A nanobody against a Serratia helix-turn-helix protein

The nanobody covered a largely helical surface on a helix-turn-helix domain-containing protein from Serratia. Most of that surface came from a helix in the latter part of the chain, where acidic side chains lay next to isoleucines and methionines, with a helix near the N-terminus forming one edge. Every structure and binding effect described here was a computer prediction, and none was measured.

The target sequence was: MNTFRCCINQLAKERGITIKQIAQRIGVSRSTAVRMMNSDALSQSGRQMFAIAVGVTLKDINEICRMIDEMEGDFKKGDNHGH

The starting nanobody was: QVQLVESGGGLVQAGDSLRLSCAASGRTQDDYPTGWFRQALGKEREFVAVILDSESITYYTDSVKGRFTISRDNAKNTVYLQMNSLKPEDTAVYYCARRMSYGDDDDRKHKRSIYWGQGTQVTVSS

Predicted complex (target, then binder):
């Protein structure tokens, strides 16, 4: 499960926003919104559309993902990825 | 220099509540994201919860949703983890961590700017 999808789902649930409403706010079908959320290759502009749809900034989503990924990875294997 | 000090751990029975505290000292600001992580015996450290400064946005791992609440008191420079309905599987050392750069990912400082506390033991007996 990618961290972005989990984050959007939890934020949506806390705010009472359904996947149908997210899709409507983004301007796509429900099935397209589900496919986009599941994609490992979703662009930054795509991630921005989901952030707006659930009422947060892309910066907020990125910080949540960074906290989870960096802090868990920090213990296990250090910074071995190119940046 | 930032120091994080966890407190509030202990031995409790299943169904009990605990509140953990993560107090920051030094030249800290209240704008930095703060998270709770835990490590059970023989397991890797895992994410529990995070609170962001921007409108107090919170995020939780699935196993604690609805039972744990992360919150912040900026006047005390302290982040709390309220743990309700505790289960034996919640037994772990709980660490708080703070990321000292918010919003901007500075590759020139990609070396760790994360500060960890010493940890506080939470033990939940069945």
């Amino acid at each position: 499960m990618n961290t972005f999808r989990c984050c959007i789902n939890q934020l949506a649930k806390e705010r009472g926003i359904t996947i149908k409403q997210i899709a409507q706010r983004i301007g796509v079908s429900r099935s397209t919104a589900v496919r986009m959320m599941n994609s490992d290759a979703l662009s930054q502009s795509g991630r921005q559309m989901f952030a707006i749809a659930v009422g947060v900034t892309l910066k907020d989503i990125n910080e949540i993902c960074r906290m989870i990924d960096e802090m868990e990875g920090d213990f296990k294997k250090g910074d071995n990825h190119g940046h | 220099q930032v120091q994080l000090v966890e407190s509030g751990g202990g031995l409790v029975q299943a169904g009990d509540s605990l509140r953990l505290s993560c107090a920051a000292s030094g030249r800290t600001q209240d704008d930095y994201p703060t998270g709770w992580f835990r490590q059970a015996l023989g397991k890797e450290r895992e994410f529990v919860a995070v609170i962001l400064d921007s409108e107090s946005i919170t995020y939780y791992t699935d196993s604690v949703k609805g039972r744990f609440t992360i919150s912040r008191d900026n006047a005390k420079n302290t982040v709390y983890l309220q743990m309700n309905s505790l289960k034996p599987e919640d037994t772990a050392v709980y660490y708080c961590a703070r990321r000292m750069s918010y919003g901007d990912d500075d590759d020139r400082k990609h070396k760790r700017s994360i500060y960890w506390g010493q940890g506080t033991q939470v033990t939940v007996s069945s």

Residues were numbered sequentially along each chain, without an antibody numbering scheme. Each variant was built on the best design so far, called the reference, and compared with it.

The first variant carried R99F in CDR3. The binder's Arg99 had formed salt bridges with the target's Glu63 and Glu70, rested against Met67 and lain close to the like charge of Arg66. The variant ranked lower, and its position on the target could not be predicted reliably. Phenylalanine could suit a methionine neighbour but has no charge to offer the glutamates, which probably mattered more.

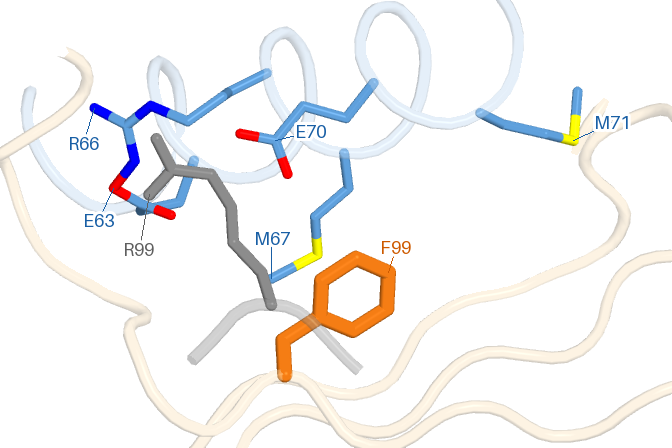
R99F, with the old side chain in gray, the new one in orange and target residues Glu63, Arg66, Met67, Glu70 and Met71 in blue. Each close-up shows one of several predicted models, with close polar atoms joined by dashes; the text follows the consensus of the predictions, so the two can differ.

Y59S shortened a CDR2 tyrosine that had lain against the target's Cys6, Cys7, Gln10, Ile64 and Ile68. It ranked below the reference, again without a dependable binding geometry. The ring had spanned two target helices, and serine was presumably too small to do so.

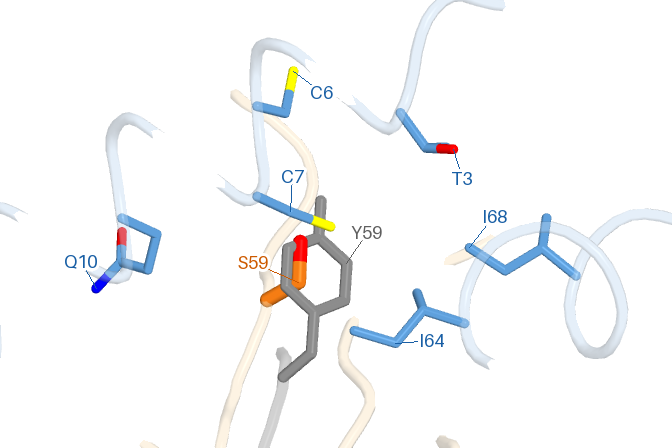
Y59S beside the target's Cys6, Cys7, Gln10, Ile64 and Ile68.

L52F, Y59F, R98V and Y102H came together. In CDR2, Leu52 had touched the target's Asp60, Glu63 and Ile64, and Tyr59 had bridged the helices. In CDR3, Arg98 had only grazed target Met71, while Tyr102 had leaned on Lys59 and Glu63 and hydrogen bonded to Asp60. The combination ranked lower. No trustworthy complex emerged, and no single replacement could be blamed.

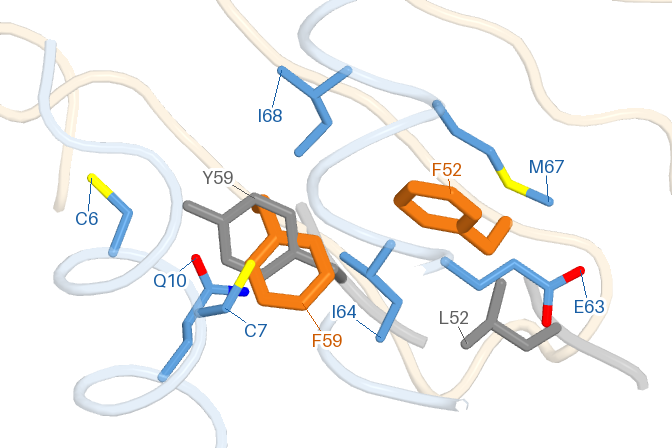
Y59F and L52F, with target residues including Cys7, Gln10, Glu63, Ile64 and Ile68.

L52W, on its own, enlarged the leucine that sat against the target's Asp60, Glu63 and Ile64. This variant ranked lower, with its placement left uncertain. A bulky indole probably fitted poorly so close to the helix and its carboxylates.

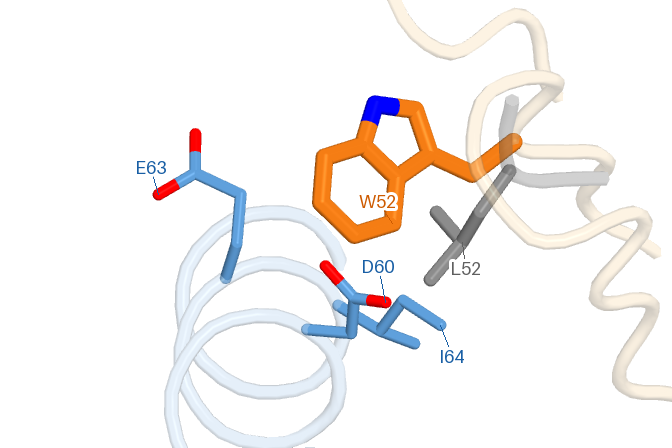
L52W next to the target's Asp60, Glu63 and Ile64.

Next came P33T in CDR1, with Y102D and S113H in CDR3. Pro33 had rested on the target's Met67, Tyr102 had engaged Lys59, Asp60 and Glu63, and Ser113 had no lasting partner. The variant ranked higher and became the reference. Thr33 kept the Met67 contact and added a hydrogen bond to target Glu63, while Asp102 and His113 made no persistent contact. The binder's Arg112 gained a salt bridge to Glu63, its Gly103 lost a backbone hydrogen bond there, and its Arg99 settled against target Arg66. Threonine, with both a methyl and a hydroxyl, plausibly suited this border between nonpolar and acidic surface, though its share of the gain was not isolated.

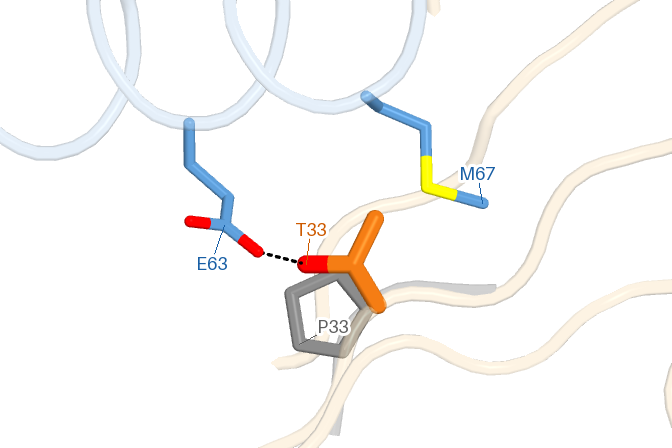
P33T beside the target's Glu63 and Met67.

L52T then replaced the leucine facing the target's Asp60, Glu63 and Ile64. The result ranked far higher and took over as the reference. Thr52 kept those contacts and added a hydrogen bond to Asp60. In the same loop, the backbone of Asp53 now hydrogen bonded to target Glu63, despite their like charges, and Glu55 touched target Asp60. The binder's Arg99 and Arg112 lost their salt bridges to Glu63. A small hydroxyl-bearing residue seemed to let CDR2 settle against the acidic helix in a way that leucine and tryptophan had not.

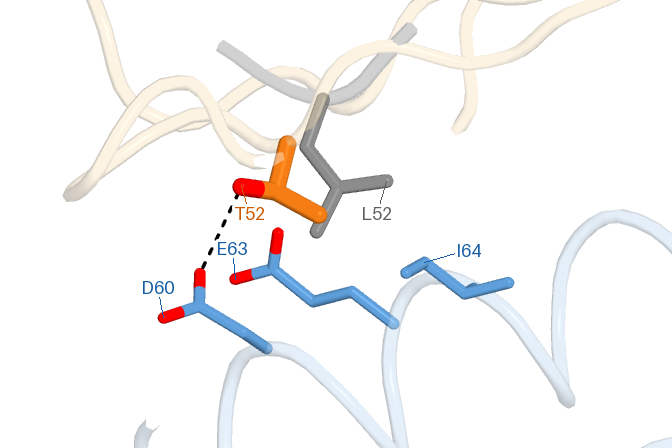
L52T with the target's Asp60, Glu63 and Ile64.

The following variant combined T33H, D53R, R99Y and K111Q. Thr33 and the Asp53 backbone had hydrogen bonded to the target's Glu63, Arg99 had paired with Glu70 while lying along Arg66 and Met67, and Lys111 in CDR3 had been free. It ranked lower. The nanobody shifted on the target. His33 still bonded to Glu63, and Arg53 formed salt bridges with Asp60 and Glu63, though near the target's positive Lys59. Tyr99 lost the Glu70 pairing, Thr52 lost its bond to Asp60, and the binder's Phe37 and Val50 left Met67. The new contacts apparently did not repay these losses.

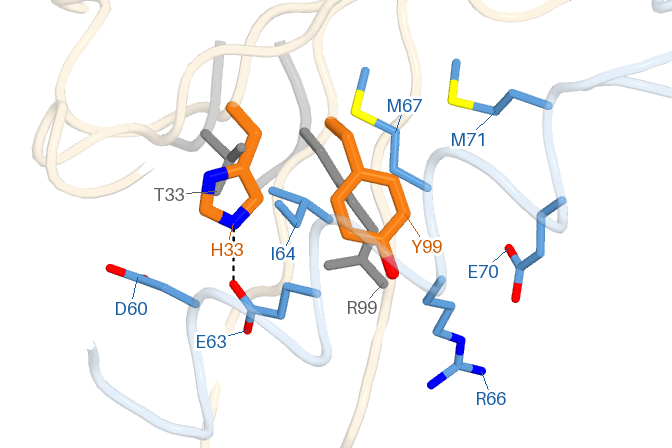
R99Y and T33H among target residues including Glu63, Ile64, Arg66, Met67 and Glu70.

K111A trimmed that free lysine by itself. The variant ranked about level with the reference and was not kept. Ala111 also stayed clear of the target, as might be expected of a position outside the interface. A new backbone hydrogen bond between the binder's Asp105 and the target's Arg66 brought no evident benefit.

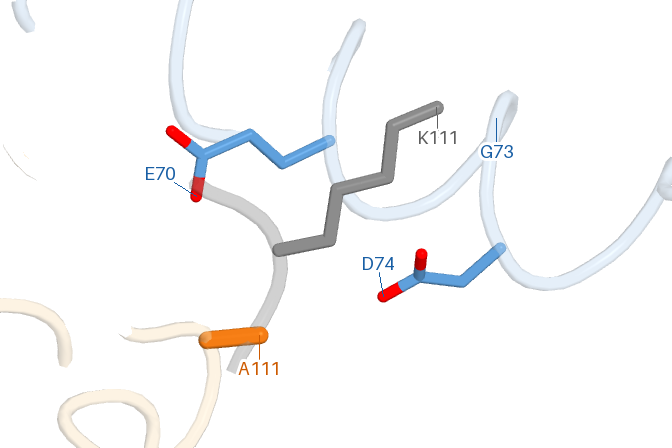
K111A, with the target's Glu70, Gly73 and Asp74.

I57P changed a CDR2 isoleucine that had touched the target's Val56 and Asp60. It ranked far lower. Pro57 kept these neighbours and even reached Leu11 and Ile64, but the binder's Thr52 and Asp53 lost their packing and backbone bond with target Glu63, and Asp53 came near the like charge of Asp60. Proline's constrained backbone probably distorted the loop.

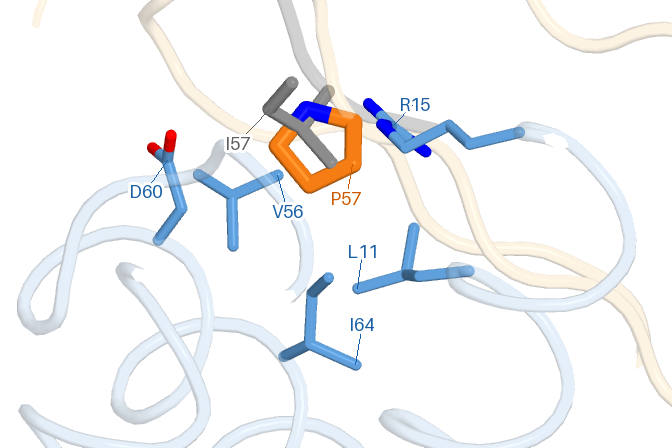
I57P near the target's Leu11, Val56, Asp60 and Ile64.

G35Y, T52S, I57R and R99G were made together. Gly35 in CDR1 had scarcely met the target's Met67, Thr52 had bonded to Asp60, Ile57 had rested on Val56 and Asp60, and Arg99 had paired with Glu70. This set ranked far below the reference and yielded no credible arrangement of the two proteins. Crowding by the tyrosine and loss of the arginine were both possible causes, but the effects could not be separated.

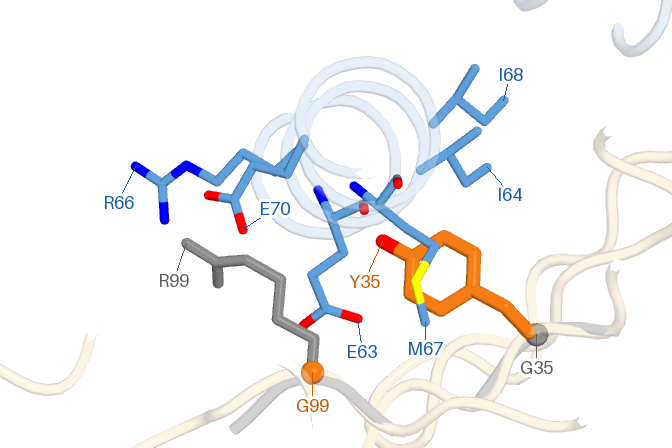
R99G and G35Y laid onto the earlier design's pose, with target residues including Glu63, Met67, Ile68 and Glu70.

Another variant joined T34V in CDR1 with E55H, T58V and Y59S in CDR2. Thr34 had brushed the target's Met67, Glu55 had touched Asp60, Thr58 had skirted Gln10, Leu11 and Glu14, and Tyr59 had spanned the helices. It ranked far lower. His55 gained hydrogen bonds to target Asp60, and both valines remained marginal. Ser59 made only faint contact, and the binder's Lys65 left target Gln10. Losing the ring was the likeliest cause, since Y59S alone had also ranked lower.

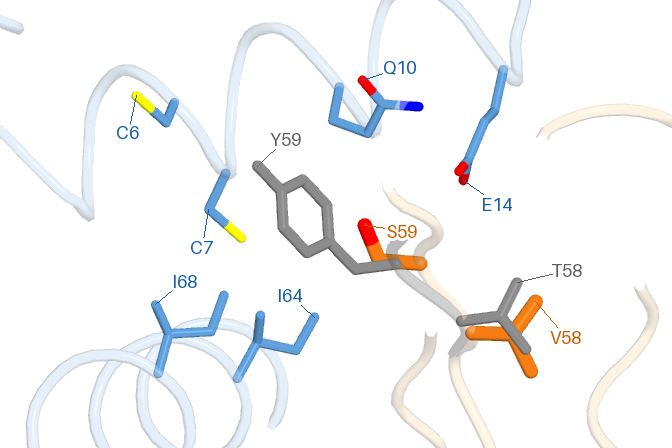
Y59S and T58V, with target residues including Cys6, Cys7, Gln10, Glu14 and Ile64.

Y59M put a flexible side chain in place of the ring that lay on the target's Cys6, Cys7, Gln10, Ile64 and Ile68. The methionine variant ranked lower. Met59 reached all the same residues, and the binder's Thr58 gained a backbone bond to Gln10, but its Thr52 and Asp53 lost their hold on target Glu63. Nonpolar bulk alone seemed insufficient, perhaps because the rigid tyrosine also positioned the loop.

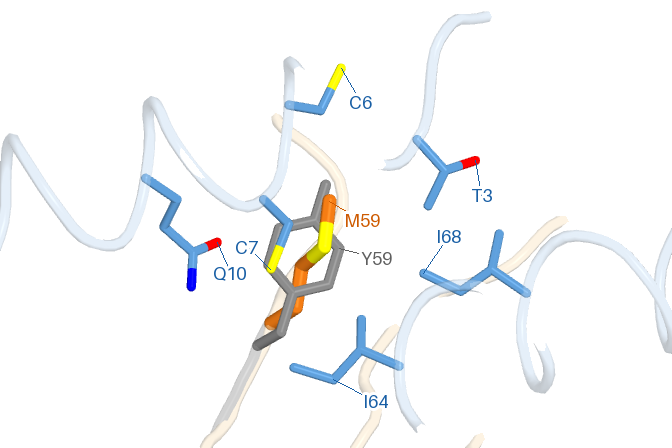
Y59M against the target's Cys6, Cys7, Gln10, Ile64 and Ile68.

T58Y enlarged the neighbouring threonine, which had only skimmed the target's Gln10, Leu11 and Glu14. It ranked far lower. Tyr58 made a backbone hydrogen bond to Gln10, while the binder's Thr52 again lost its packing with target Glu63, and Asp53 its backbone bond. The ring may have displaced CDR2, although the contacts did not fully explain so large a drop.

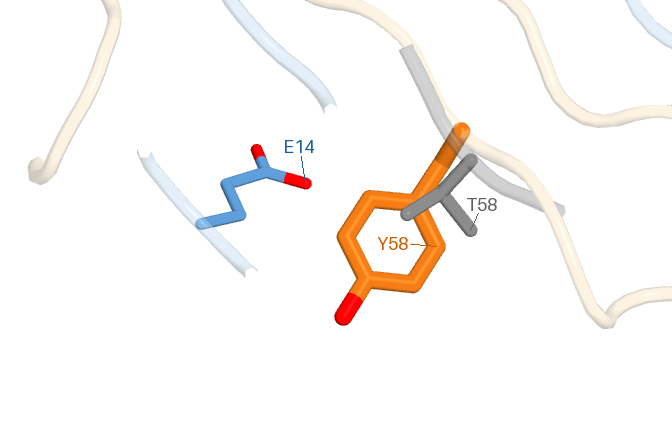
T58Y beside the target's Glu14.

T52V, Y59W and R98I followed as a group. Thr52 had hydrogen bonded to the target's Asp60, Tyr59 had covered the patch around Cys7 and Ile64, and Arg98 had lain at the fringe of Met67. The variant ranked far lower, and its docking was unresolved. Valine lacks threonine's hydroxyl and tryptophan needs more room than tyrosine, so either could have contributed, as could the replacement at position 98.

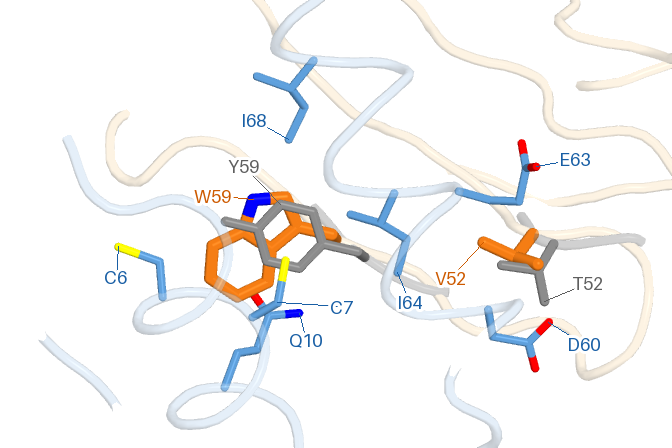
Y59W and T52V, with target residues including Cys7, Gln10, Asp60, Glu63 and Ile64.

D53S and I57V in CDR2 were combined with S101T and G103D in CDR3. Asp53 had bonded through its backbone to the target's Glu63 while holding a like charge beside it, Ile57 had touched Val56 and Asp60, and Ser101 and Gly103 had no regular partners. This variant ranked higher and became the reference. Ser53 kept the backbone bond and added one from its side chain to Glu63. Val57 retained its neighbours and reached target Leu11, Thr101 touched Glu63, and Asp103 stayed free. The binder's Asp31 gained a salt bridge to target Lys59, while its Glu55 left Asp60. Exchanging repulsion for a hydrogen bond at position 53 was a plausible reason, though it was not tested alone.

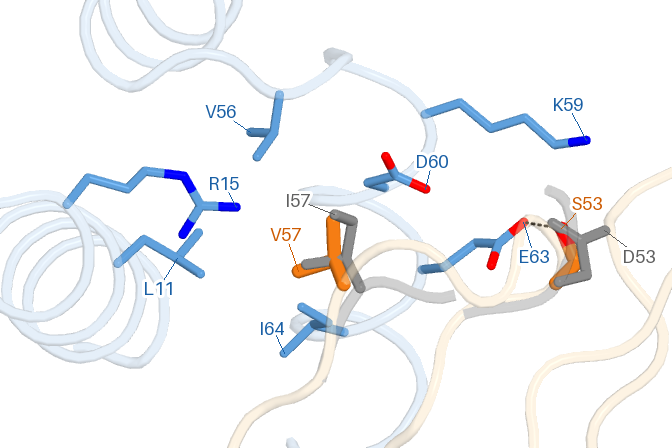
I57V and D53S, with target residues including Leu11, Val56, Asp60 and Glu63.

T34S, K109D and K111A altered more peripheral positions. Thr34 had grazed the target's Met67, Lys109 in CDR3 had been free, and Lys111 now lay near the like charge of target Lys77. The ranking was essentially unchanged, and the reference stayed. Ser34 remained marginal, and neither Asp109 nor Ala111 engaged the target, suggesting that the repulsion from Lys77 had mattered little.

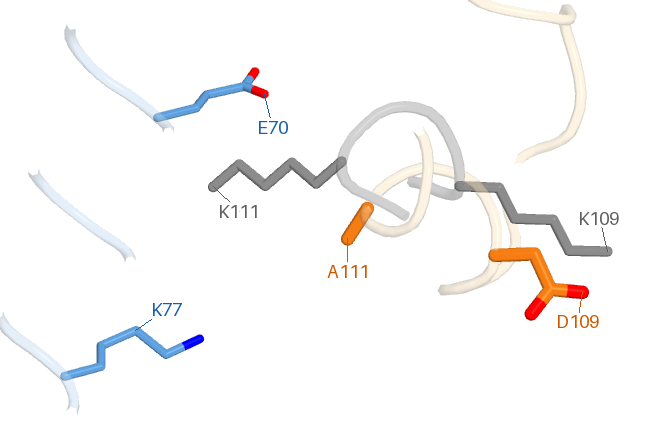
K111A and K109D, with the target's Glu70 and Lys77.

T33D, S53L, A97S and R98K were tried together. Thr33 and Ser53 had both hydrogen bonded to the target's Glu63, with Thr33 also on Met67, while Ala97 and Arg98 in CDR3 had hardly reached Met67. The variant ranked lower. Asp33 set a negative charge beside Glu63 and lost Met67, Leu53 kept only the backbone bond, and positions 97 and 98 stayed marginal. The binder's Ser54 switched its hydrogen bond from Asp60 to Glu63, and its Asp31 lost the salt bridge to Lys59. Removing hydroxyls and adding an acid next to Glu63 probably accounted for the decline.

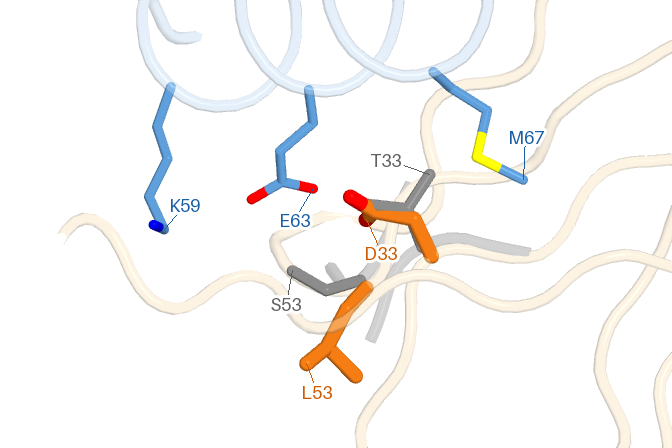
T33D and S53L near the target's Lys59, Glu63 and Met67.

M100E replaced a CDR3 methionine that had no consistent contact with the target. It ranked much the same as the reference and was not adopted. Glu100 made no contact either, which probably explained the tolerance, although the adjacent Arg99 stopped touching target Met67.

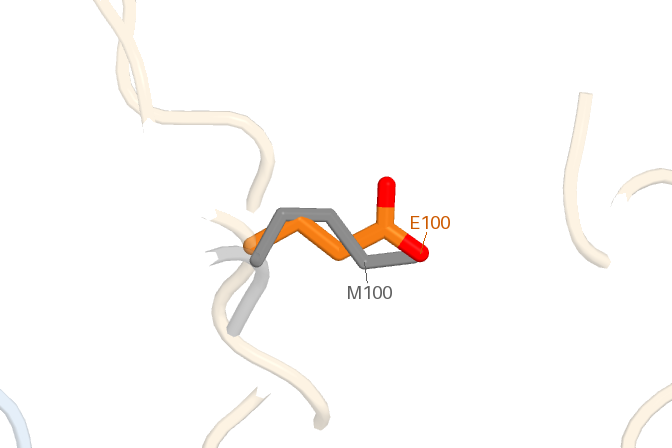
M100E, with no target residue close enough to be drawn.

The best design overall carried P33T, L52T, D53S, I57V, S101T, Y102D, G103D and S113H. It ranked far higher than the starting nanobody, and its interface was predicted with confidence.

Its sequence was: QVQLVESGGGLVQAGDSLRLSCAASGRTQDDYTTGWFRQALGKEREFVAVITSSESVTYYTDSVKGRFTISRDNAKNTVYLQMNSLKPEDTAVYYCARRMTDDDDDDRKHKRHIYWGQGTQVTVSS

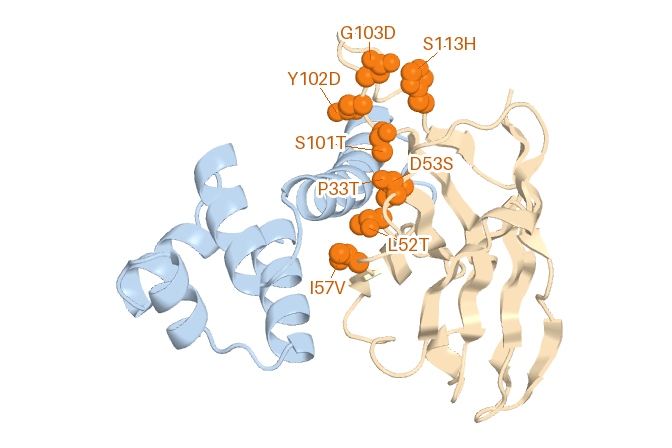
The whole final complex, with the target in pale blue, the binder in pale orange and side chains that differ from the start as orange spheres.

Against this target, the predictions favored small hydroxyl-bearing residues facing the acidic Asp60 and Glu63. Threonine at binder position 52 was the clearest case, supported by Thr33, Ser53 and Ser54. They favored tyrosine at 59 across the target's Cys6, Cys7, Gln10, Ile64 and Ile68, a branched nonpolar residue at 57 near Val56, and arginine at 99 to pair with Glu70. The binder's Phe37, Phe47, Val50, Ile114 and Trp116 covered the nonpolar stretch formed by Ile64, Met67, Ile68 and Met71, although they were never varied.

The predictions disfavored tryptophan at 52, proline at 57, tyrosine at 58, serine or methionine at 59 and phenylalanine at 99, and less directly, acidic side chains beside the target's Glu63. Replacements at 100, 109 and 111 made little difference. Above all, they favored keeping CDR2 seated on the target's Asp60 and Glu63, since new contacts elsewhere did not make up for disturbing it.